The problem this site posed was one of mixed chemistry. Its floor was greasy and aromatic, with W12, F59 and F84 near M49 and A89, and F7, I9 and F113 close by. Around that floor, the surface turned polar and charged: D13, E14 and E117 were acidic, K11 and K25 were basic, and the backbone at S54, G116 and G119 was open to hydrogen bonding. A binder had to bury nonpolar surface in the middle without putting the wrong charge or bulk at the edges.

The target was a DUF3224 domain-containing protein from Alteromonadales, and the binder was a nanobody. The complexes were modelled by computer and each swap was judged from how the modelled interface rated, so nothing here was measured in a laboratory. Residues were numbered sequentially along each chain, not by an antibody scheme.

Target sequence: MEHQGSFSIQKWDEDVLTERGEGVKTTQAIIKQAYEGAMAGGSEVAFLMSYQSSAQAVFTGFESFVGAINGLRGSVTFQHSGRFDNGIASSEFVSIPASTTGELSGKHITGRFTSGEAGIARYEISVSS

Starting nanobody, the first parent sequence: QVKLEESGGGSVQAGGSLRLSCAASGHTDSYHQFGWFRQVPGKEREGVARIKRFFNYTWYADSVRDRFTISQDNAKNTVYLQMNSLKLEDTAIYYCTLSTSPDVFDENGFDVWGQGTQVTVSS

Predicted complex (target, then binder):
């Protein structure tokens, strides 16, 4: 079974919530993503970002995915814990129990991504029951 | 307090390539995006490309999509514009810019501007 793929950023809206100067700020980002590979479909992400500078941040939030995972159609919400450091964003994510629907019902999904160029990231997942 | 200096401009025949560079000096820690704008004398400035530090998320004007590539080197605080398949209409002064906004689109949202570098495309 496929366990990896890529996603691309389709839209990025981000609002500053607090600002302390010198690049220190918190923001809320609403991001739309398109998935290929082991996951095929789309998602909408809501992240809270804590920037220590424009080049360093930690972020957390939820991703609402709709599509197919290894051919199983449904939806799922992922919880993310991530960081941005000098041009590279990465996150570990896990499916929220009871958020799966359709053929994904009862599945547990964990994964991680690392960003690359041009708003594209590569991800890896593990699916269990 | 932040300065931008463009380089790499010049003359090239249509179909050729140029690579622009823009080095930022000073305190860049509050700037989320680099951008490139261009202006033909007597016309309005137009956005060409921008790159967000987060995710290296890029945007391109329709007129340059698939021909131009913006990239950045965070260690050098430098942004690049690779311009391929150049056309006569790409002749302009190209300006490098920075923005403190994580989400900005028009020229009014860019806080720091370089002095510009001339690109001339001839047949």
């Amino acid at each position: 079974m496929e366990h990896q793929g890529s996603f691309s950023i389709q839209k990025w809206d981000e609002d500053v919530l607090t600002e302390r100067g010198e690049g220190v700020k918190t923001t809320q980002a609403i991001i739309k993503q398109a998935y290929e590979g082991a996951m095929a479909g789309g998602s909408e992400v809501a992240f809270l970002m804590s920037y220590q500078s424009s080049a360093q941040a930690v972020f957390t939030g939820f991703e609402s995915f709709v599509g197919a995972i290894n051919g199983l159609r449904g939806s799922v919400t992922f919880q993310h814990s991530g960081r941005f450091d000098n041009g590279i964003a990465s996150s570990e994510f896990v499916s929220i129990p009871a958020s799966t629907t359709g053929e994904l019902s009862g599945k547990h999904i964990t994964g991680r991504f690392t960003s690359g160029e041009a708003g594209i990231a590569r991800y890896e997942i593990s699916v269990s029951s | 307090q932040v300065k931008l200096e463009e380089s790499g401009g010049g003359s090239v025949q249509a179909g050729g390539s140029l690579r622009l560079s823009c080095a930022a000096s000073g305190h860049t820690d509050s700037y989320h995006q680099f951008g490139w704008f261009r202006q033909v004398p007597g016309k309005e400035r137009e956005g060409v490309a921008r790159i967000k530090r987060f995710f290296n998320y890029t945007w391109y004007a329709d007129s340059v999509r698939d021909r131009f590539t913006i990239s950045q080197d965070n260690a050098k605080n430098t942004v690049y514009l690779q311009m391929n398949s150049l056309k006569l209409e790409d002749t302009a002064i190209y300006y490098c810019t920075l923005s403190t906004s994580p989400d900005v689109f028009d020229e009014n949202g860019f806080d720091v501007w370089g002095q510009g570098t001339q690109v001339t495309v001839s047949s």

In that parent, the binder's CDR2 covered the greasy floor with F54 and F55. CDR1 ran along the target's S54, and CDR3 lay near D13 and E14.

In the first mutant, D29->S in CDR1 and F54->M in CDR2 were examined together. Predicted binding to the target was greatly enhanced by them, and both were carried forward. The binder's F54 had packed against the target's W12, M49, F59, F84 and A89; M54 kept all of these but A89. S29 kept the backbone hydrogen bonds to S54 but lost D29's packing on S53. The contacts did not account for so large a gain, though flexible, nonpolar methionine plausibly suited the aromatic floor.

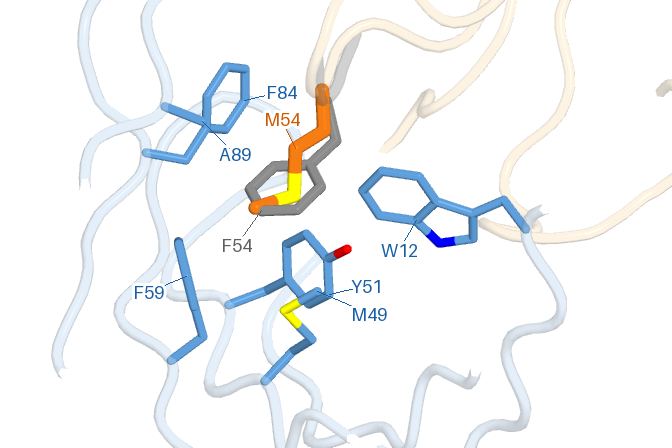
Close-up of F54->M, with the old side chain in gray, the new one in orange, and the target's W12, M49, Y51, F59, F84 and A89 in blue. Only one of the repeated predictions is pictured each time, with dashes for its possible hydrogen bonds; the text follows the consensus of the predictions, so the two can differ.

Next came H32->Y in CDR1 and F105->Y in CDR3. As a result of the pair, predicted affinity decreased, and the parent sequence stayed as it was. H32 had hydrogen-bonded to the target's K25 and packed on Y51 and S54. Y32 packed on all three and bonded to the backbone of G23, while Y105 gained a bond to the backbone of E14. The binder's D103, however, lost its own bond there. Losing the polar link to K25 may have mattered, but the contacts left the result largely unexplained.

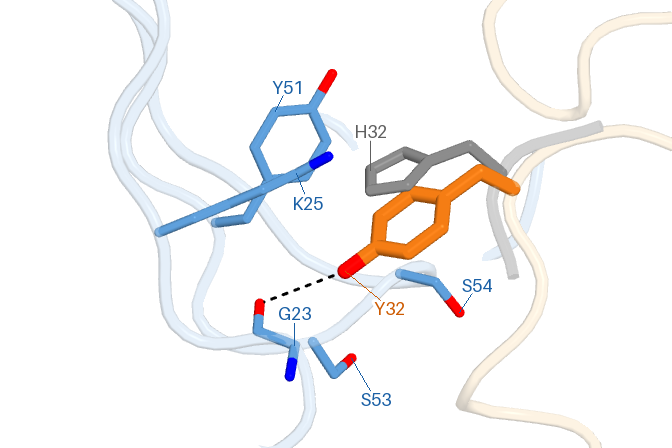
Close-up of H32->Y beside the target's G23, K25, Y51, S53 and S54.

The following mutant joined S29->Y in CDR1 to P102->D in CDR3. Adding them to the binder was predicted to make binding far weaker, so neither was kept. S29 had held the target's S54 through backbone hydrogen bonds, and P102 had packed on E14 and V16. Neither new side chain settled into a reliable position in the model. One plausible reason was charge: D102 would have brought an acid towards the acidic E14.

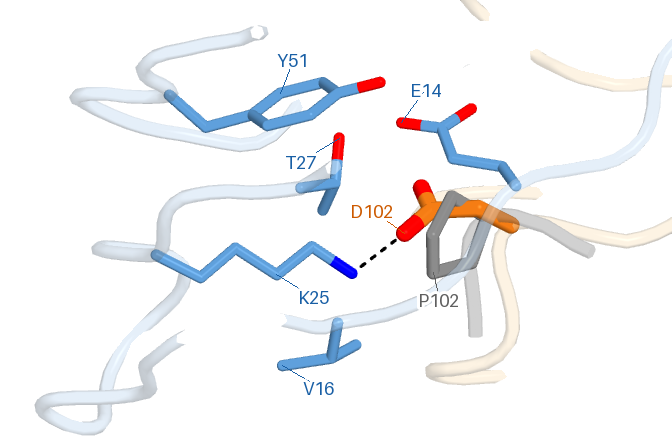
Close-up of P102->D with the target's E14, V16, K25, T27 and Y51.

Then four swaps were examined at once: Y31->P in CDR1, R53->S and N56->D in CDR2, and T100->N in CDR3. Predicted binding was severely diminished by the set, and the parent sequence was retained. Y31 and T100 had made backbone hydrogen bonds to the target's S54 and K25. R53 had bonded to S54 and packed on F84, and N56 had reached the backbone of G116 and packed on E117. The new contacts could not be read with confidence. An acid at 56, next to E117, was a likely liability, though no single swap could be blamed.

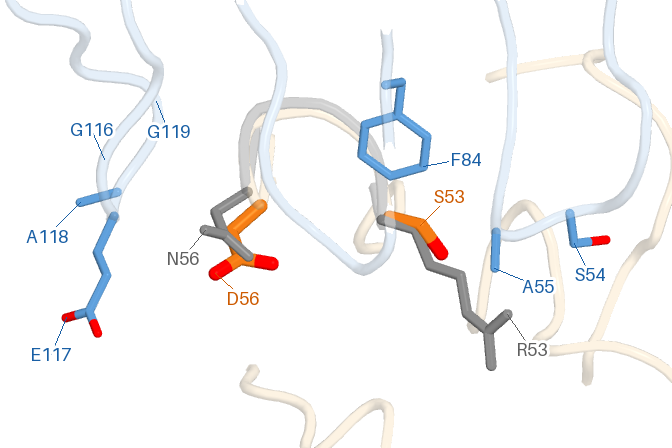
Close-up of N56->D and R53->S near the target's S54, A55, F84, G116, E117, A118 and G119.

The next mutant carried Y31->I in CDR1 and N56->S in CDR2. As a result, predicted affinity increased, and both swaps entered the parent sequence. I31 kept the backbone hydrogen bond to the target's S54, as expected of a contact that did not use the side chain. S56 gave up the bond to the backbone of G116 but still packed on E117 and paired with G119 through its backbone. Elsewhere, the binder's S30 gained a bond to the backbone of G23, and V104 packed on W12. Small, polar serine seemed compatible with this edge, but the pair's gain could not be divided.

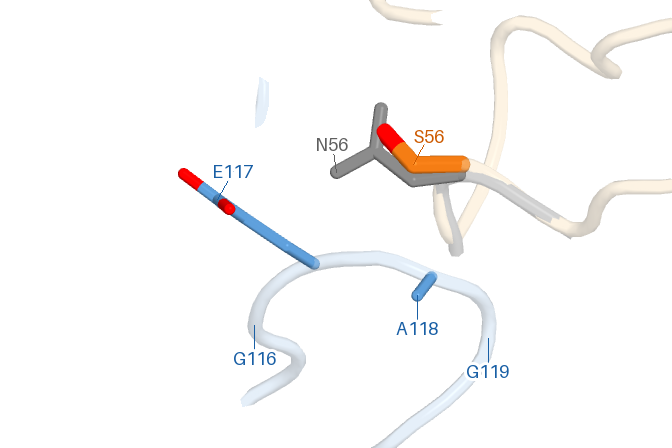
Close-up of N56->S with the target's G116, E117, A118 and G119.

After that came S29->G and H32->R in CDR1, M54->V in CDR2, and D103->Y in CDR3. Adding these to the binder was expected to make binding much weaker, and all four were dropped. S29 had touched the backbone of the target's E22 and S54, H32 had bonded to K25, and M54 had covered W12, M49, F59 and F84. D103 had sat uncomfortably close to D13 and D15. None of the replacements was placed reliably. Arginine at 32 would have faced K25 with like charge, which may have contributed.

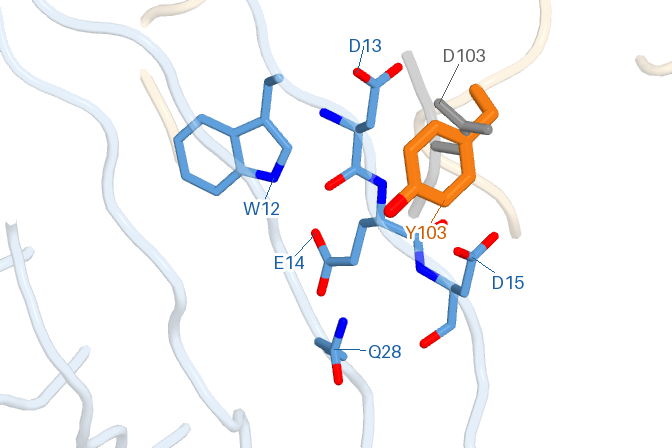
Close-up of D103->Y, laid onto the earlier design's pose, with the target's W12, D13, E14, D15 and Q28.

Here F55->L in CDR2 and P102->N in CDR3 were examined. Predicted binding was strongly diminished by them, and the parent sequence did not change. F55 had been the broadest nonpolar contact, packing on the target's F7, I9, W12, A89, F113 and S115, while its backbone paired with G119. P102 had packed on E14 and V16. The model gave no dependable placement for L55 or N102. Leucine is nonpolar but lacks an aromatic ring, a plausible handicap among so many aromatic neighbors.

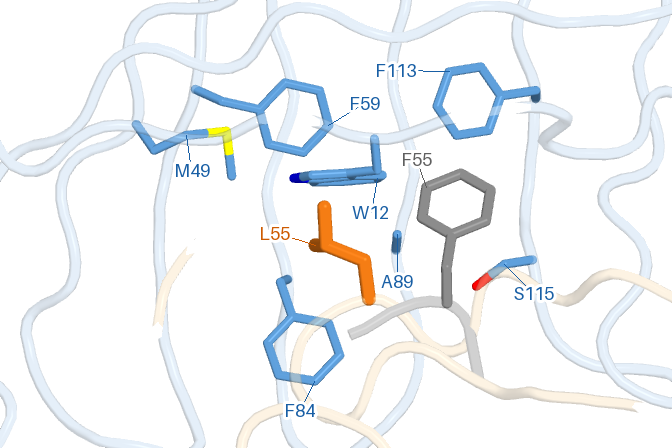
Close-up of F55->L with the target's W12, M49, F59, F84, A89, F113 and S115.

The next four swaps were I31->H and F34->M in CDR1, with D103->N and F105->D in CDR3. As a result, predicted affinity increased, and all four were carried forward. H31 kept the backbone bond to the target's S54, and residue 34 had no steady target contact before or after. N103 packed on D13 and E14 and bonded to the backbone of E14, where D103 had only crowded acids. D105 formed a salt bridge with K11, though it also lay near D13. Removing one negative charge beside the acidic patch was a reasonable explanation for part of the gain.

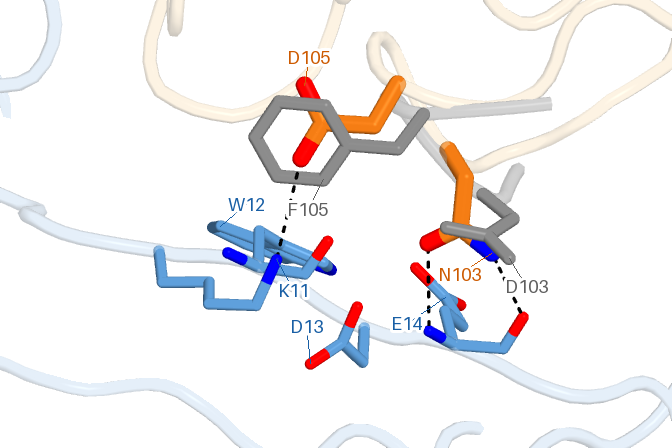
Close-up of D103->N and F105->D with the target's K11, W12, D13 and E14.

H32->S in CDR1 and S56->I in CDR2 followed. Adding them to the binder was predicted to make binding far weaker, and the parent sequence stood. H32 had bonded to the target's K25 and packed on Y51 and S54; S56 had packed on E117 and paired with G119 through its backbone. The new side chains had no trustworthy positions. Serine at 32 offered much less surface to Y51, a possible cause, but I56 changed at the same time.

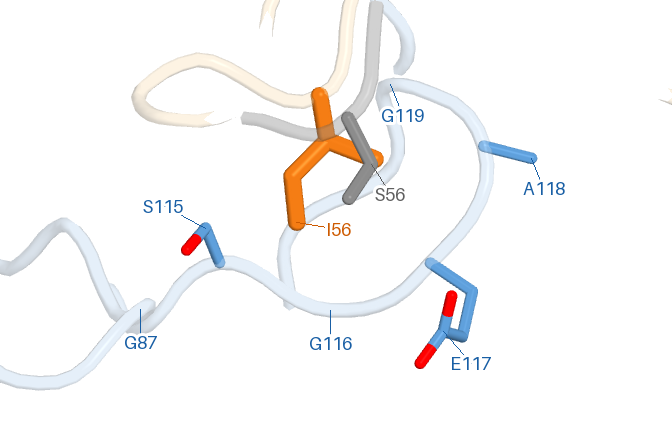
Close-up of S56->I, laid onto the earlier design's pose, with the target's G87, S115, G116, E117, A118 and G119.

Next, S29->T and S30->N in CDR1, Y57->W in CDR2 and N103->Y in CDR3 were examined. Predicted binding was greatly diminished by the group, and none was kept. Y57 had packed on the target's I9, Q10, K11 and W12 and bonded to the backbone of Q10. S29 and S30 had bonded to the backbones of E22 and G23, and N103 to that of E14. The replacements could not be placed with confidence. Added bulk at several fitted positions may have been the trouble, but the model did not say where.

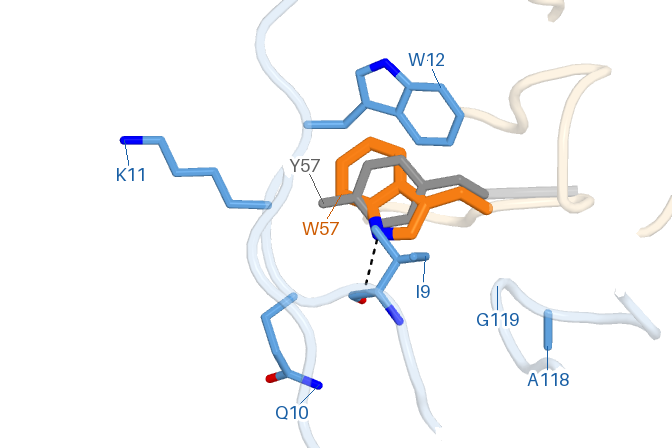
Close-up of Y57->W with the target's I9, Q10, K11, W12, A118 and G119.

The next mutant combined S30->G in CDR1 with M54->A in CDR2. As a result, predicted affinity fell sharply, and the parent sequence was left alone. This time the new contacts were readable. M54 had packed on the target's W12, M49, F59, F84 and A89; A54 reached only W12 and F84. G30 lost the bond to the backbone of G23 and made only slight contact there. Alanine was probably too small to fill the greasy floor, though S30->G may also have cost something.

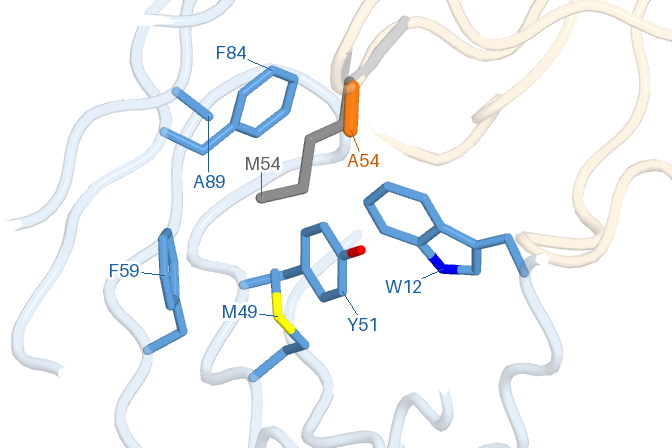
Close-up of M54->A with the target's W12, M49, Y51, F59, F84 and A89.

Then came Y57->R in CDR2 and D105->Y in CDR3. Adding them to the binder was expected to make binding far weaker, and both were discarded. Y57 had packed on the target's I9, Q10, K11 and W12, and D105 had formed a salt bridge with K11. Neither replacement took up a dependable position. Both swaps were unfavorable for charge near K11: one brought in a positive charge and the other removed a negative one.

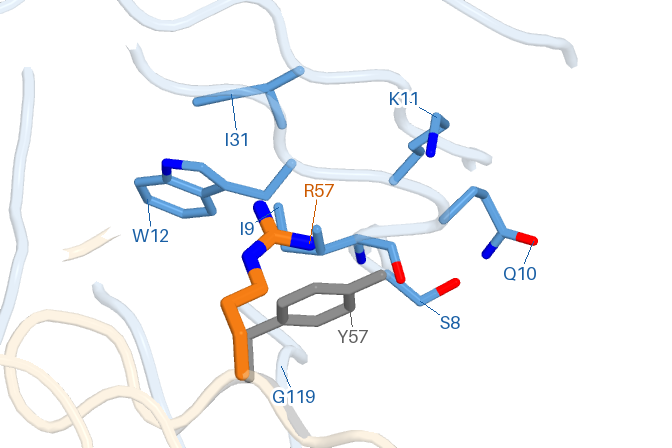
Close-up of Y57->R, laid onto the earlier design's pose, with the target's S8, I9, Q10, K11, W12, I31 and G119.

S56->N in CDR2 and P102->I in CDR3 were examined next. Predicted binding was essentially unaffected by them, so the parent sequence was kept. N56 regained a hydrogen bond to the backbone of the target's G116 while still packing on E117 and pairing with G119. I102 packed on E14 much as P102 had. Both old roles survived, which fitted the level result, although small opposing effects could have been hidden.

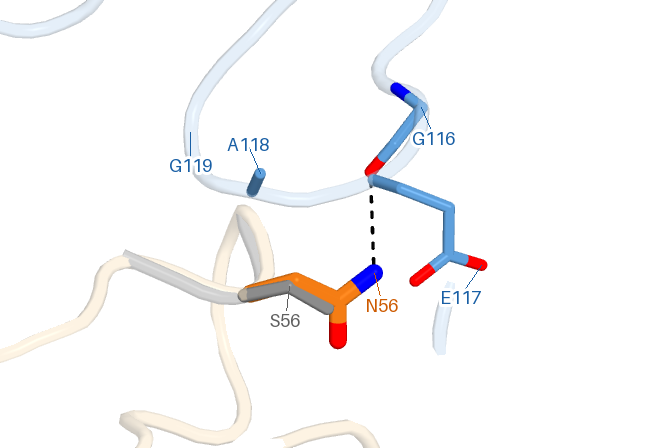
Close-up of S56->N with the target's G116, E117, A118 and G119.

The following mutant carried H32->M and Q33->V, both in CDR1. As a result, predicted affinity increased, and the pair joined the parent sequence. H32 had bonded to the target's K25 and packed on Y51 and S54. M32 gave up that bond and packed on K25 and Y51 instead. Residue 33 had no steady target contact in either version. Methionine's flexible, nonpolar chain may have suited Y51, but any contribution from V33 remained unresolved.

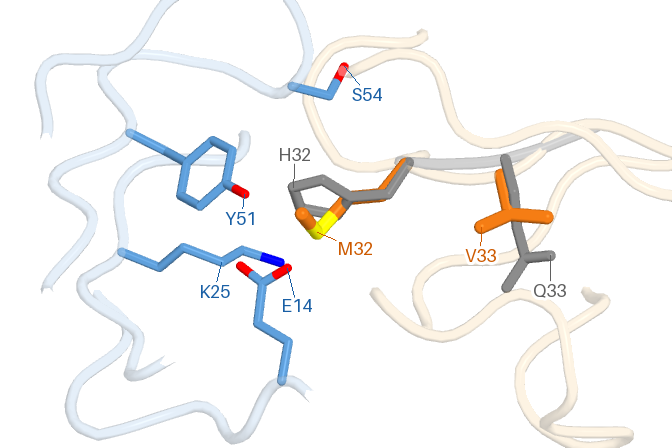
Close-up of H32->M and Q33->V with the target's E14, K25, Y51 and S54.

With that parent, S30->A in CDR1 and F55->L in CDR2 were tried. Adding them to the binder was predicted to make binding far weaker, and neither was retained. S30 had bonded to the backbone of the target's G23; F55 had packed across F7, I9, W12, A89, F113 and S115. The new placements were again unreliable. This was the second poor showing for a mutant containing L55, consistent with a need for an aromatic ring, though each time it had a partner.

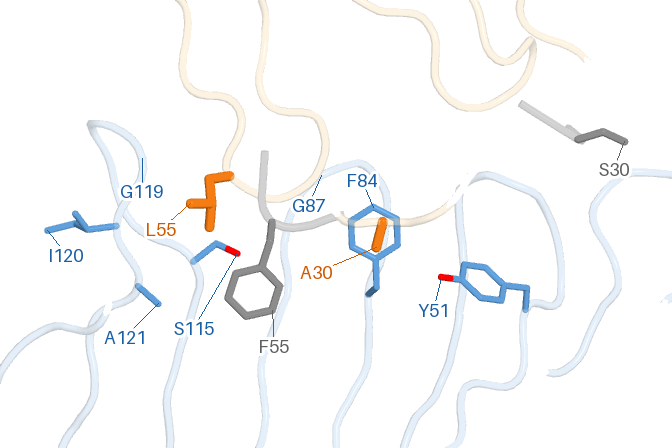
Close-up of F55->L and S30->A with the target's Y51, F84, G87, S115, G119, I120 and A121.

Next, H27->Y in CDR1, R53->K and S56->V in CDR2, and P102->V in CDR3 were examined. Predicted binding was severely diminished by the group, and the parent sequence held its place. H27 had only grazed the target's E22. R53 had bonded to S54 and packed on it, S56 had packed on E117, and P102 had packed on E14. The model could not settle the new side chains. Valine at 56 put a nonpolar group beside an acid, a plausible mismatch, but one of four changes.

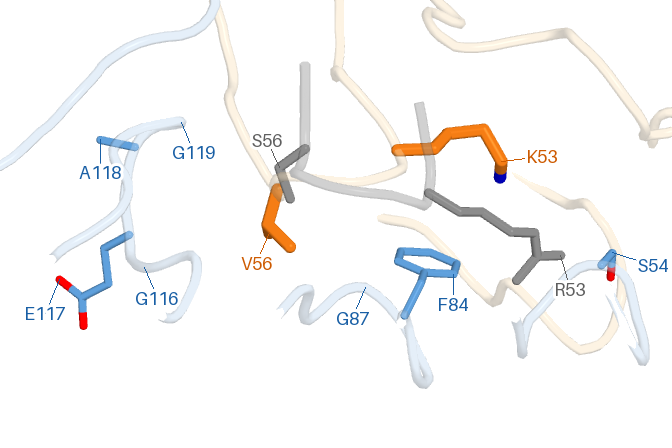
Close-up of S56->V and R53->K with the target's S54, F84, G87, G116, E117, A118 and G119.

Then S29->A and S30->R, neighbors in CDR1, were swapped together. As a result, predicted affinity held about level, and the parent sequence was not replaced. A29 lost the side-chain bond to the backbone of the target's E22 but kept its backbone bonds to S54. R30 lost the bond to the backbone of G23 and packed on E22 instead. Arginine's positive charge near that acid may have offset the lost hydrogen bonds.

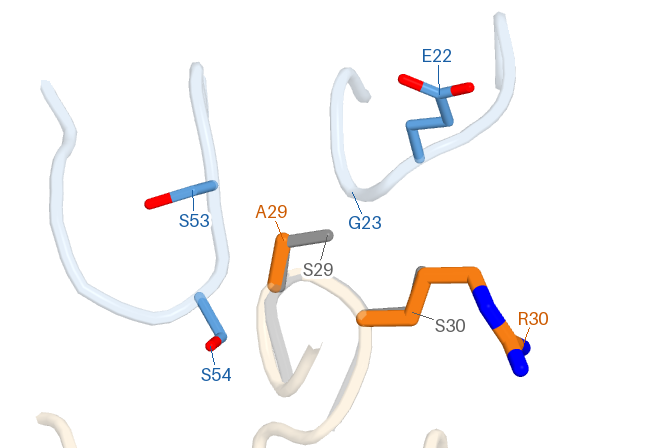
Close-up of S29->A and S30->R with the target's E22, G23, S53 and S54.

Another mutant brought together K52->R, F55->P and Y57->L in CDR2 with N103->M in CDR3. Adding them to the binder was expected to make binding far weaker, and all were rejected. K52 had packed on the target's W12 and formed a salt bridge with E14. F55 had covered the greasy floor, Y57 had bonded to the backbone of Q10, and N103 to that of E14. None of the new side chains was positioned reliably. Losing two aromatic rings at once was a likely problem, but the separate costs were unknown.

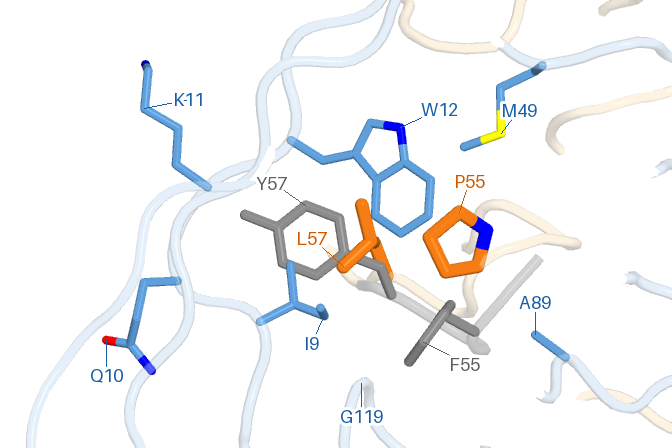
Close-up of F55->P and Y57->L, laid onto the earlier design's pose, with the target's I9, Q10, K11, W12, M49, A89 and G119.

That was the last mutant. The overall best was therefore the parent sequence completed by H32->M and Q33->V, and it was predicted to bind far better than the starting nanobody.

Final nanobody: QVKLEESGGGSVQAGGSLRLSCAASGHTSSHMVMGWFRQVPGKEREGVARIKRMFSYTWYADSVRDRFTISQDNAKNTVYLQMNSLKLEDTAIYYCTLSTSPNVDDENGFDVWGQGTQVTVSS

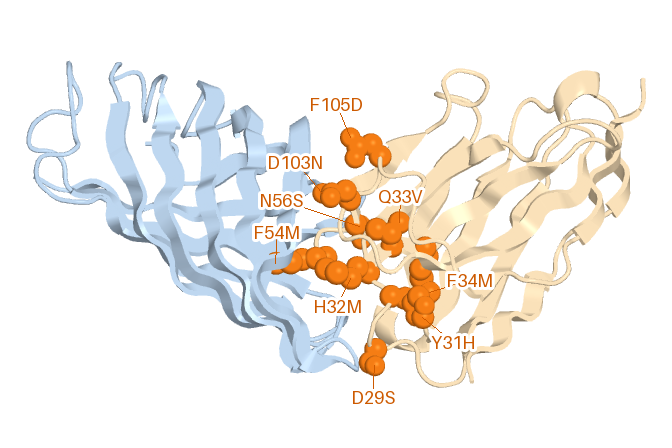
The whole final complex, with the target in pale blue, the binder in pale orange, and the side chains that differ from the start shown as orange spheres.

So what did this target want from a binder? The predictions favored a nonpolar center in CDR2. Position 54 called for a long, flexible, nonpolar side chain: methionine did well, while mutants with valine or alanine did badly. Position 55 favored phenylalanine, since every mutant with leucine or proline there fell far behind. Position 57 favored tyrosine, which combined ring packing with a polar bond; tryptophan, arginine and leucine all appeared in poor mutants, though never alone.

Around that center, the predictions favored small or polar groups. Serine and asparagine both served at 56, whereas aspartate, isoleucine and valine came with large losses. In CDR3, asparagine at 103 looked better suited to the acidic patch than aspartate, and tyrosine or methionine there accompanied failures. Aspartate at 105 appeared in a gain, but its salt bridge with K11 was absent from the final model, so that lesson stayed tentative. Position 102 accepted proline or isoleucine, while aspartate looked risky near E14.

In CDR1, serine at 29 worked well and alanine was tolerated, but tyrosine, glycine and threonine came in poor mutants. Position 31 held S54 through its backbone and accepted several side chains, with proline the one to avoid. Position 32 favored methionine over histidine, and arginine looked unwise beside K25. K52 and R53 were best left in place, because the mutants that changed them fell well behind, even with similar charge. Most swaps traveled in company, so these remain predicted preferences, not proven rules: fill the greasy floor, keep the rim small and polar, and avoid adding acid beside acid or base beside base.